# Shaping a minibinder for an AbrB/MazE/SpoVT family protein

The starting design is a 63-residue minibinder, modelled with a helix, strands and a loop against an AbrB/MazE/SpoVT family DNA-binding domain-containing protein from Dehalococcoidia. Every structure and binding outcome here is a prediction, with no measurement behind it.

Target sequence: MPQMERGGKYVFGWSQVSQGGVVVIPGEAIQEYGLNPGTEVTLISGSNSSGGFVVAIKSLLKQSKMGSILTDLPDLDNEQTEEGRIFVLRDRKYCRSRVGNNNTLELKPQVLEAFNITPGDRLLSVRGSYIGLSMISKGLIVKCAKRHSELECY

Starting binder: MILEIDFKTEEELKKYDKIAEFIEKTWDKYKIIFLFDFDPNVITVEFEKEENLKELKKELKKL

Predicted complex (target, then binder):
């Protein structure tokens, strides 16, 4: 079951990347993380094992031990930096983004390329940590989720 | 020096939170620079020196 206990990760559902690079955030994830329209997020490329990306709430990321990302990449924390501009640190890629009015994330072409995402891909929304949501394409949790046809796809 | 801890089985994944917590508790002991534990299949840890990586890796096998 994709809603696994503490040893696994809670699964919110699938999101399919539209031809325009738009991804809908599952309603349960919006409620859990407070990802309301206008919320600033940092998108972080997923590992080779997970694919996809992480949606980190910028304010919480800044306060965490991972806040050194913003210290090491100060333009990532700058409101004047173009959303979707890719920064690289320690083999991961980062960009500024924002939750849209329709509870969506718009992945600009350079973001899709940087994160190795193709329109039409399905991403599985999984609880990452208290700071952010993971949207992944592979790994054990994805394999398990494929056996659960009851999961919604947004 | 970067260590990636992959979780490829259910048995391994059950240890994820325990491993992440251990790393946070031993931050200064192993001279950790950076920890990324958002990724549900991988924990990424950066160390100042390879010696710290090797020592932590040995301790993780005991968990």

The binder's loop from Phe36 to Val42 lies along the target. Phe38 sits among target Val54, Ala56, Leu61, Met66 and Ile131, while Asp39 and Asn41 hydrogen-bond to a serine-rich target loop. On the first helix, Leu13 meets target Leu140 and Ile141, and Trp27 meets target Lys65.

Mutations always refer to the binder. Each variant is made from, and compared with, the baseline: the best design so far.

## p.Phe34Tyr + p.Asn41Asp

What do a strand hydroxyl and a loop acid do? Predicted binding is essentially unchanged. Tyr34 keeps target Arg90 but leaves Met66 and Ile69. Asp41 trades target Ser50 and the Lys138 backbone for Ser47 and Ser49, while binder Asp39 loses serine bonds.

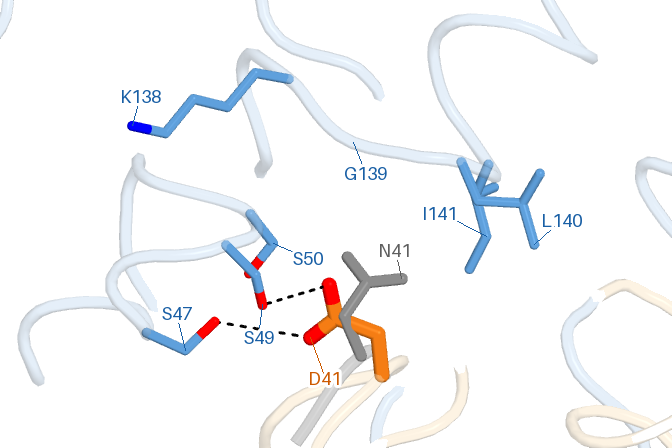
p.Asn41Asp near target Ser47, Ser49 and Ser50, with the old side chain gray, the new orange and target residues blue. Throughout, dashed lines are the polar contacts of just the one model drawn; only those that persist from model to model count as bonds in the text.

## p.Asp37Glu + p.Phe38Ser

How does a longer acid beside a small alcohol fare? Binding is predicted to stay about level. Glu37, like Asp37, only grazes the target. Ser38 gives up most of the ring's packing but keeps target Val54 and hydrogen-bonds to Ser129, which may compensate.

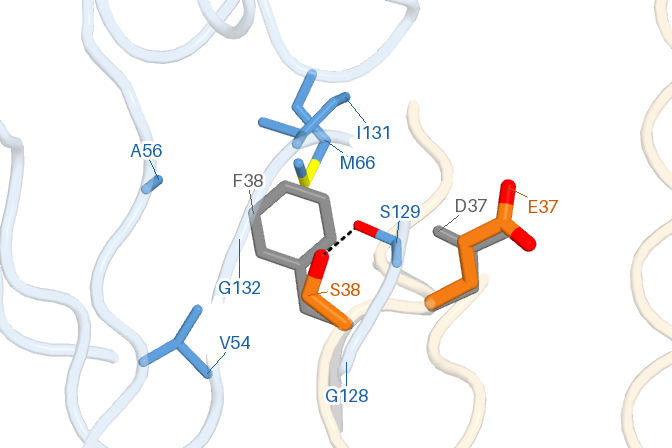
p.Phe38Ser and p.Asp37Glu near target Val54, Met66 and Ser129.

## p.Asp37His + p.Asn41Arg

What if the loop takes histidine and arginine? The pair is predicted to impair binding, and no reliable pose emerges. Arginine may be too long to replace Asn41's bonds to target Ser50 and Lys138, though His37 could also contribute.

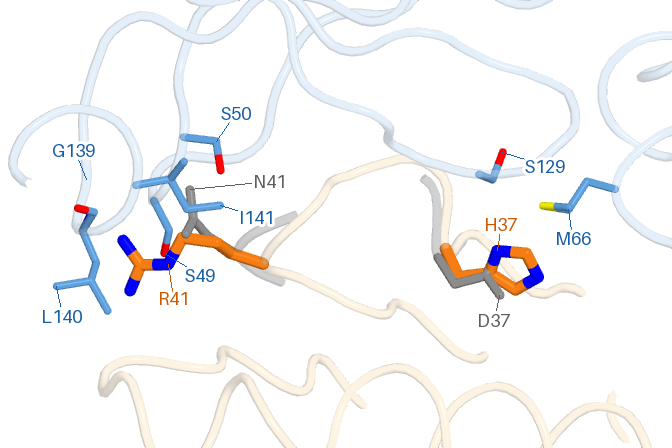
p.Asn41Arg and p.Asp37His near target Ser50, Met66 and Leu140.

## p.Leu35Pro + p.Phe38Gln

What follows from a strand proline and a loop glutamine? They are predicted to impair binding severely, leaving the pose uncertain. Leu35 only brushes target Met66, but proline could distort the strand, while Gln38 replaces a well-packed ring.

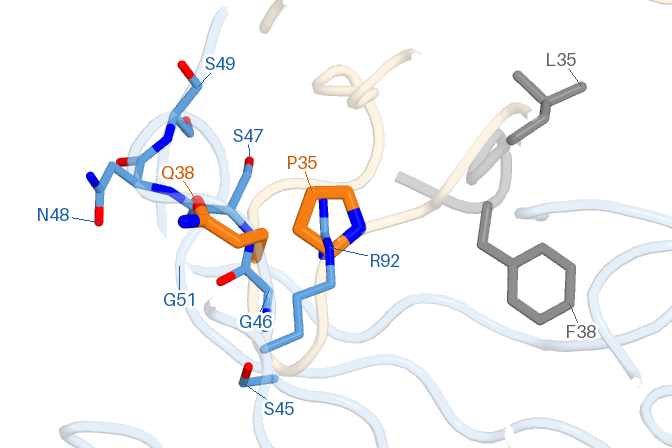
p.Phe38Gln and p.Leu35Pro, laid onto the baseline's pose, near target Ser47, Ser49 and Arg92.

## p.Asp6Ser + p.Phe38Tyr

What happens with hydroxyls at these loop positions? The variant is predicted to impair binding. Ser6 loses Asp6's hydrogen bond to target Ser49. Tyr38 keeps phenylalanine's contacts, although its hydroxyl may be uncomfortable in largely nonpolar surroundings.

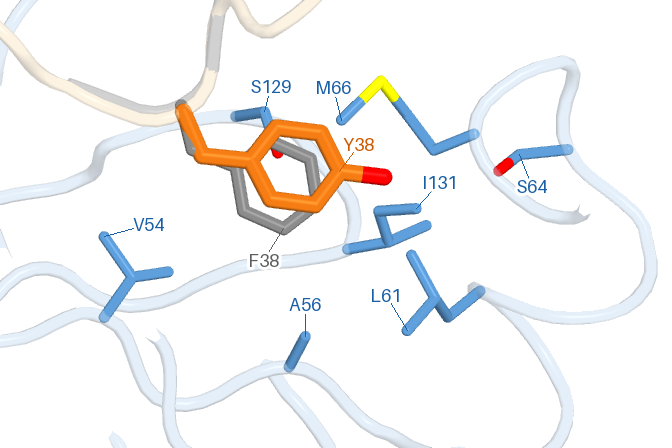
p.Phe38Tyr among target Val54, Leu61, Met66 and Ile131.

## p.Thr9Gly + p.Ile33Val

Does trimming these side chains matter? No real change in binding is predicted. Before and after, binder position 9 only skims target Leu140 and position 33 skims Arg90, so there seems little to lose.

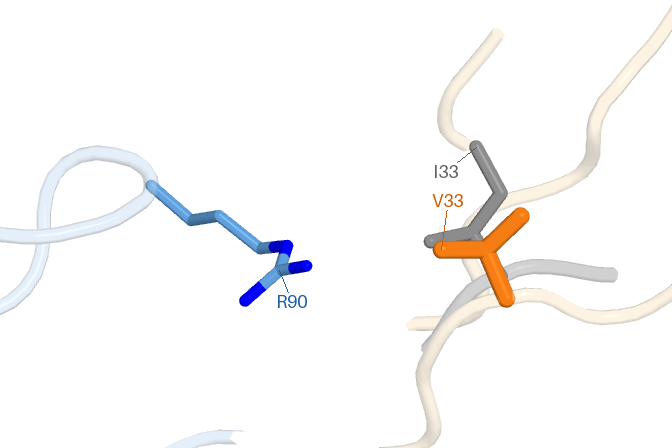
p.Ile33Val beside target Arg90.

## p.Asp6Met + p.Phe38Tyr

How does Tyr38 fare alongside methionine? This combination is also predicted to impair binding. Met6 makes no hydrogen bond to target Ser49, and Tyr38 trades target Ala56 for Gly132. Both Tyr38 variants remove Asp6, so the causes remain entangled.

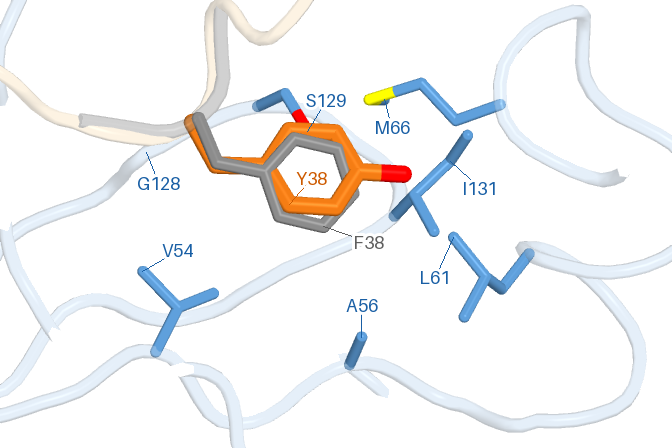
p.Phe38Tyr near target Ala56, Leu61 and Met66.

## p.Asp39Ala + p.Glu46Arg

What comes of replacing these acids? Doing so is predicted to impair binding, with no dependable pose. Alanine cannot reproduce Asp39's side-chain bonds to target Ser47 and Ser50. On the third strand, Arg46 puts a like charge where Glu46 pairs with target Arg90.

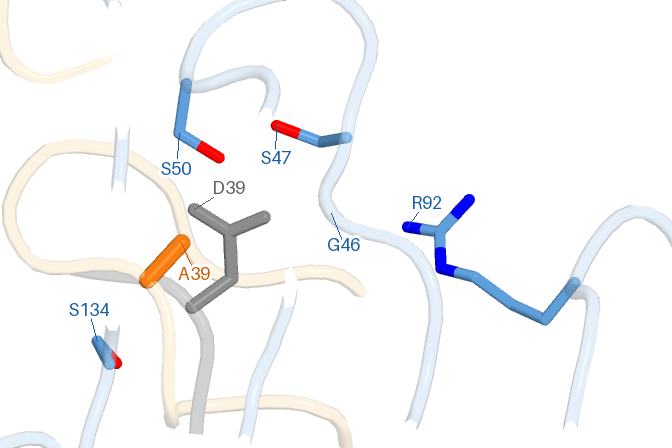
p.Asp39Ala near target Ser47, Ser50 and Arg92.

## p.Trp27Asp + p.Phe36Tyr

What about a helix acid with a loop tyrosine? These are predicted to impair binding greatly, and placement becomes uncertain. Aspartate lacks the broad face Trp27 lays against target Lys65, while Tyr36 adds polarity where phenylalanine meets target Ile44 and Arg92.

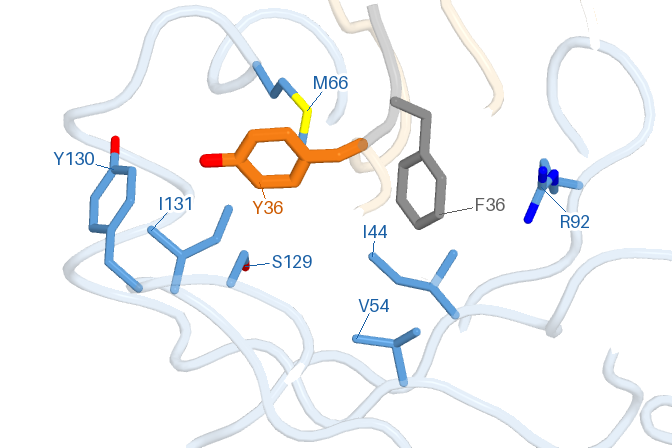
p.Phe36Tyr near target Ile44 and Arg92.

## p.Phe34Leu + p.Asn41Asp

How does Asp41 fare with a strand leucine? Predicted binding hardly moves. Leu34 keeps target Met66 and Ile69 but leaves Arg90. Asp41 bonds to target Ser49 and Ser50 as binder Asp39 again loses serine bonds, suggesting an even exchange.

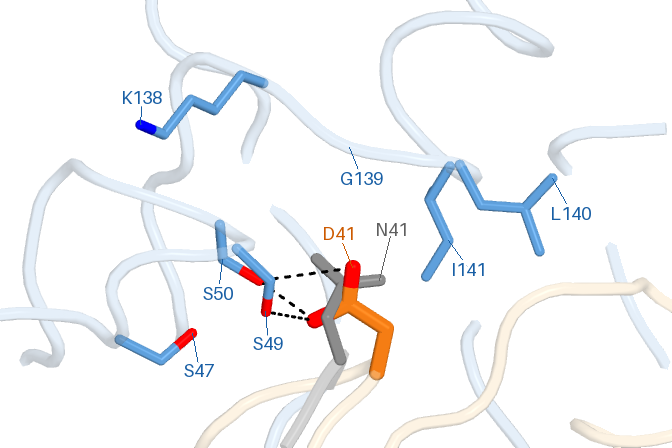
p.Asn41Asp beside target Ser49 and Ser50.

## p.Lys14Arg + p.Asp37Pro

What do a helix arginine and a loop proline bring? They are predicted to improve binding and enter the baseline. Glancing contacts become packing: Arg14 against target Gly7, and Pro37 against Met66, which binder Leu35 now also engages. Proline may stiffen the loop while offering a nonpolar surface, but either mutation could be responsible.

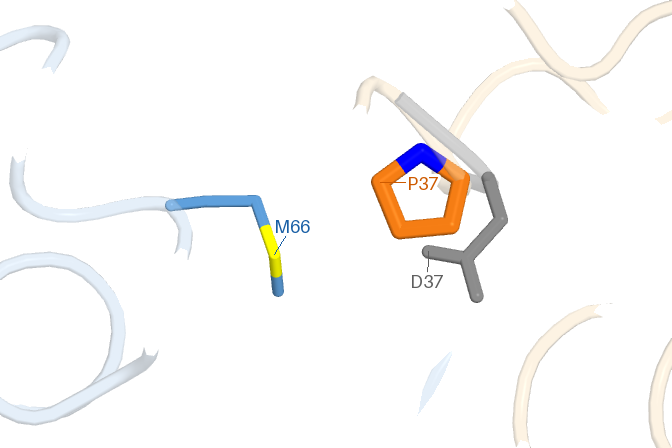
p.Asp37Pro beside target Met66.

## p.Phe36Tyr + p.Pro37Leu

What if both loop neighbors grow? The change is predicted to impair binding. Tyr36 adds a hydrogen bond to target Arg92, and Leu37 keeps Met66. However, binder Leu35 loses target Met66 and binder Asp17 loses its salt bridge to target Lys9, perhaps reflecting a looser loop.

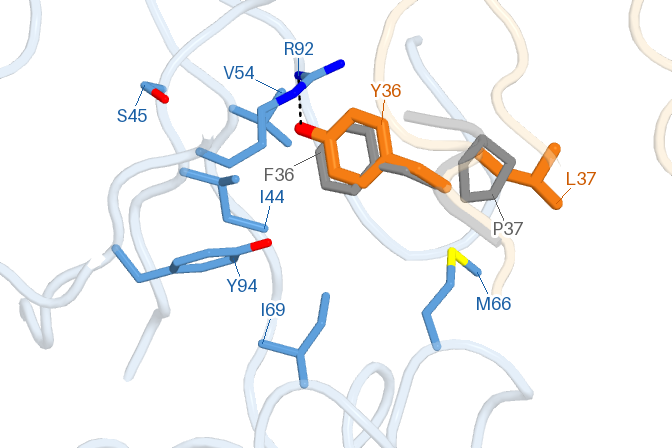
p.Phe36Tyr and p.Pro37Leu near target Ile44, Met66 and Arg92.

## p.Trp27Gln + p.Asp39Tyr

How do a helix amide and a loop ring fare? They are predicted to impair binding sharply, with no trustworthy pose. Gln27 removes the ring against target Lys65. Tyr39 removes an acid that bonds to target Ser47 and Ser50 and, in this baseline, pairs with Arg92.

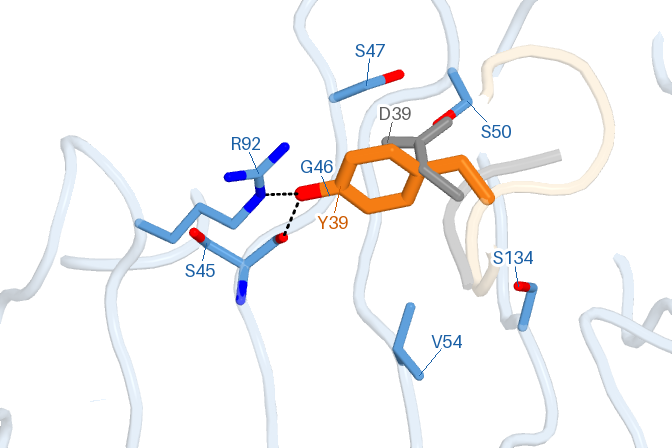
p.Asp39Tyr near target Ser47, Ser50 and Arg92.

## p.Asn41Ser + p.Glu46Ile

What results from a loop serine and a strand isoleucine? The prediction is that they impair binding. Ser41 keeps target Ser50 but loses the Ser49 and Lys138 backbones, plausibly through shorter reach. Uncharged Ile46 forfeits the salt bridge to target Arg90.

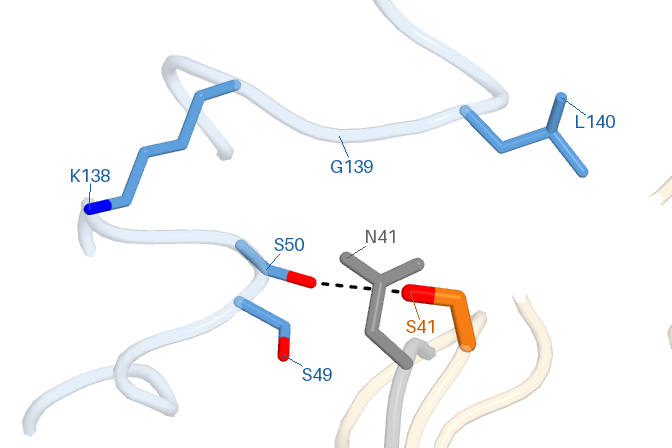
p.Asn41Ser near target Ser49, Ser50 and Lys138.

## p.Glu10Arg + p.Leu13Lys

What does more positive charge on the helix do? It is predicted to impair binding markedly. Arg10, like Glu10, is peripheral. Lys13 still packs on target Ile141 and meets Leu140, so contacts alone explain little; a charge against those hydrophobic residues may be costly.

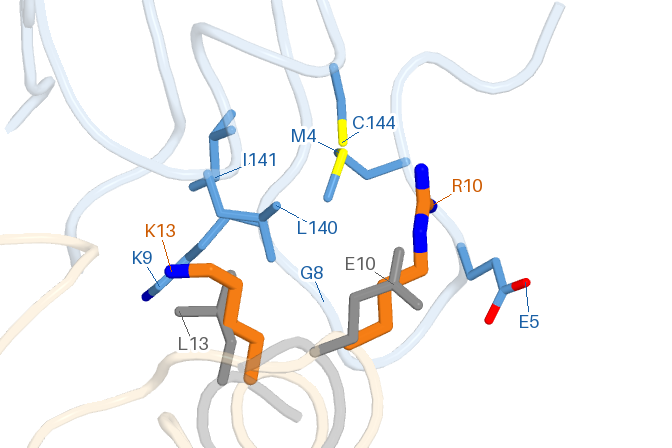
p.Leu13Lys and p.Glu10Arg near target Lys9, Leu140 and Ile141.

## p.Trp27Phe + p.Pro40Gly

What about a smaller ring and a loop glycine? This pair is predicted to improve binding and joins the baseline. Phe27 keeps target Lys65, while Gly40 surrenders proline's packing on target Ser134 and Ile136. Binder Glu10 gains target Cys144 and a salt bridge to Arg147, though Phe36 and Phe38 lose some packing. Glycine may let the binder settle differently, but its effect is not isolated.

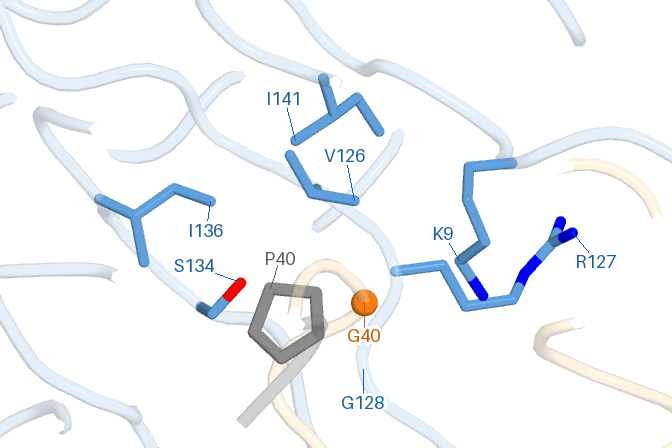
p.Pro40Gly near target Val126, Ser134 and Ile136.

## p.Glu4Gln + p.Leu35Ile

Do conservative strand mutations matter? These are predicted to improve binding and are carried forward. Gln4 keeps the hydrogen bond to target Ser49, and Ile35 keeps Met66. Binder Glu24 gains a bond to the target's Lys65 backbone, and binder Val42 packs on Ser49. Isoleucine's preference for strands may help.

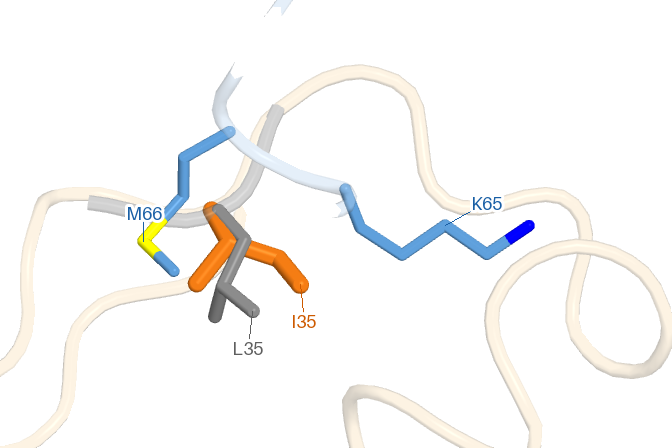
p.Leu35Ile near target Lys65 and Met66.

## p.Phe7His + p.Gly40Tyr

What happens with new rings in these loops? The variant is predicted to impair binding heavily. His7 loses a faint contact with target Leu140. Tyr40 packs on target Ser50, Ile136 and Ile141, but its bulk may displace other anchors: binder Gln4, Glu10 and Leu13 lose target Ser49, Cys144 and Leu140, respectively.

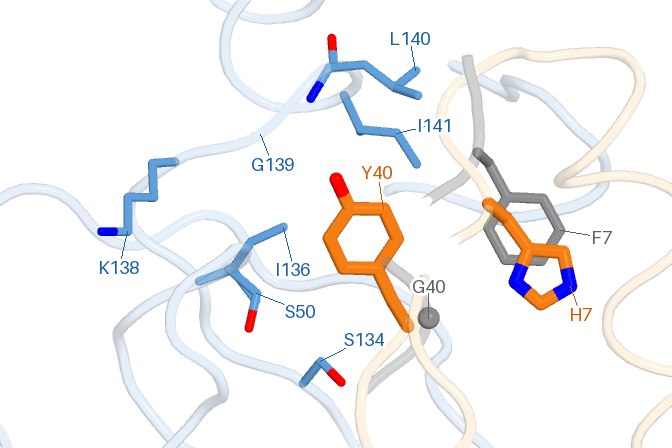
p.Gly40Tyr and p.Phe7His near target Ile136, Leu140 and Ile141.

## p.Phe27Leu + p.Phe36Leu

How does leucine fare in place of these rings? The swap is predicted to impair binding substantially, and the pose shifts. Leu27 keeps target Lys65, but binder Glu24 loses it. Leu36 keeps target Arg92 while trading Arg90 for Val54 and Met66. Flat rings may seat better along these long basic side chains.

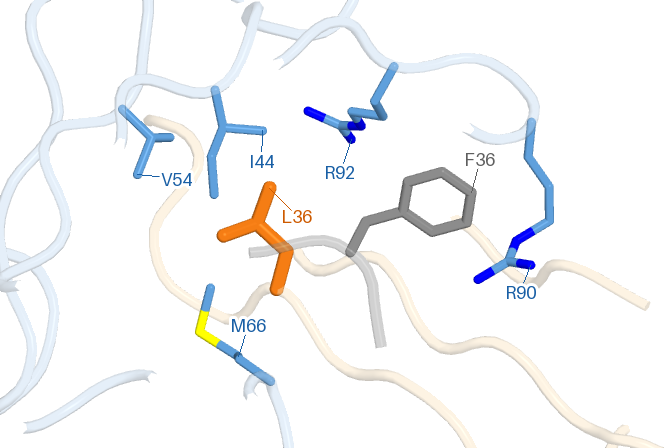
p.Phe36Leu near target Val54, Met66, Arg90 and Arg92.

## The resulting design

The best design carries p.Glu4Gln + p.Lys14Arg + p.Trp27Phe + p.Leu35Ile + p.Asp37Pro + p.Pro40Gly. It is predicted to improve binding greatly over the start, with a confidently modelled interface.

Final binder: MILQIDFKTEEELRKYDKIAEFIEKTFDKYKIIFIFPFDGNVITVEFEKEENLKELKKELKKL

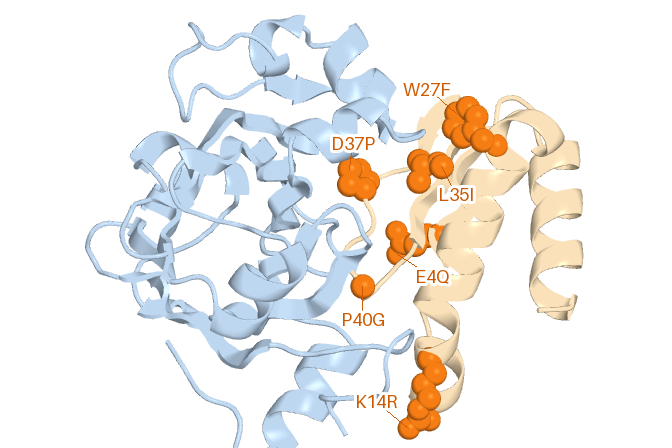
The whole final complex, with the target pale blue, the binder pale orange and changed side chains as orange spheres.

## What this target wants

Because mutations came in pairs, individual preferences remain inferences. The predictions favor a nonpolar stretch of Phe34, Ile35, Phe36, Pro37 and Phe38 across target Ile44, Met66, Ile69 and the stems of Arg90 and Arg92. Positions 34 and 38 allow some latitude, including Leu34 and Ser38.

They also favor short polar residues at binder positions 39 and 41 for the target's serine loop, glycine between them, and Glu46 opposite target Arg90. On the helix, they favor hydrophobic Leu13 against target Leu140 and Ile141, and an aromatic residue at 27 against target Lys65.

Changes to avoid, on these predictions, include positive charge at 13 or 46, bulk at 39 through 41, proline at 35, replacing Phe36, and removing the ring at 27.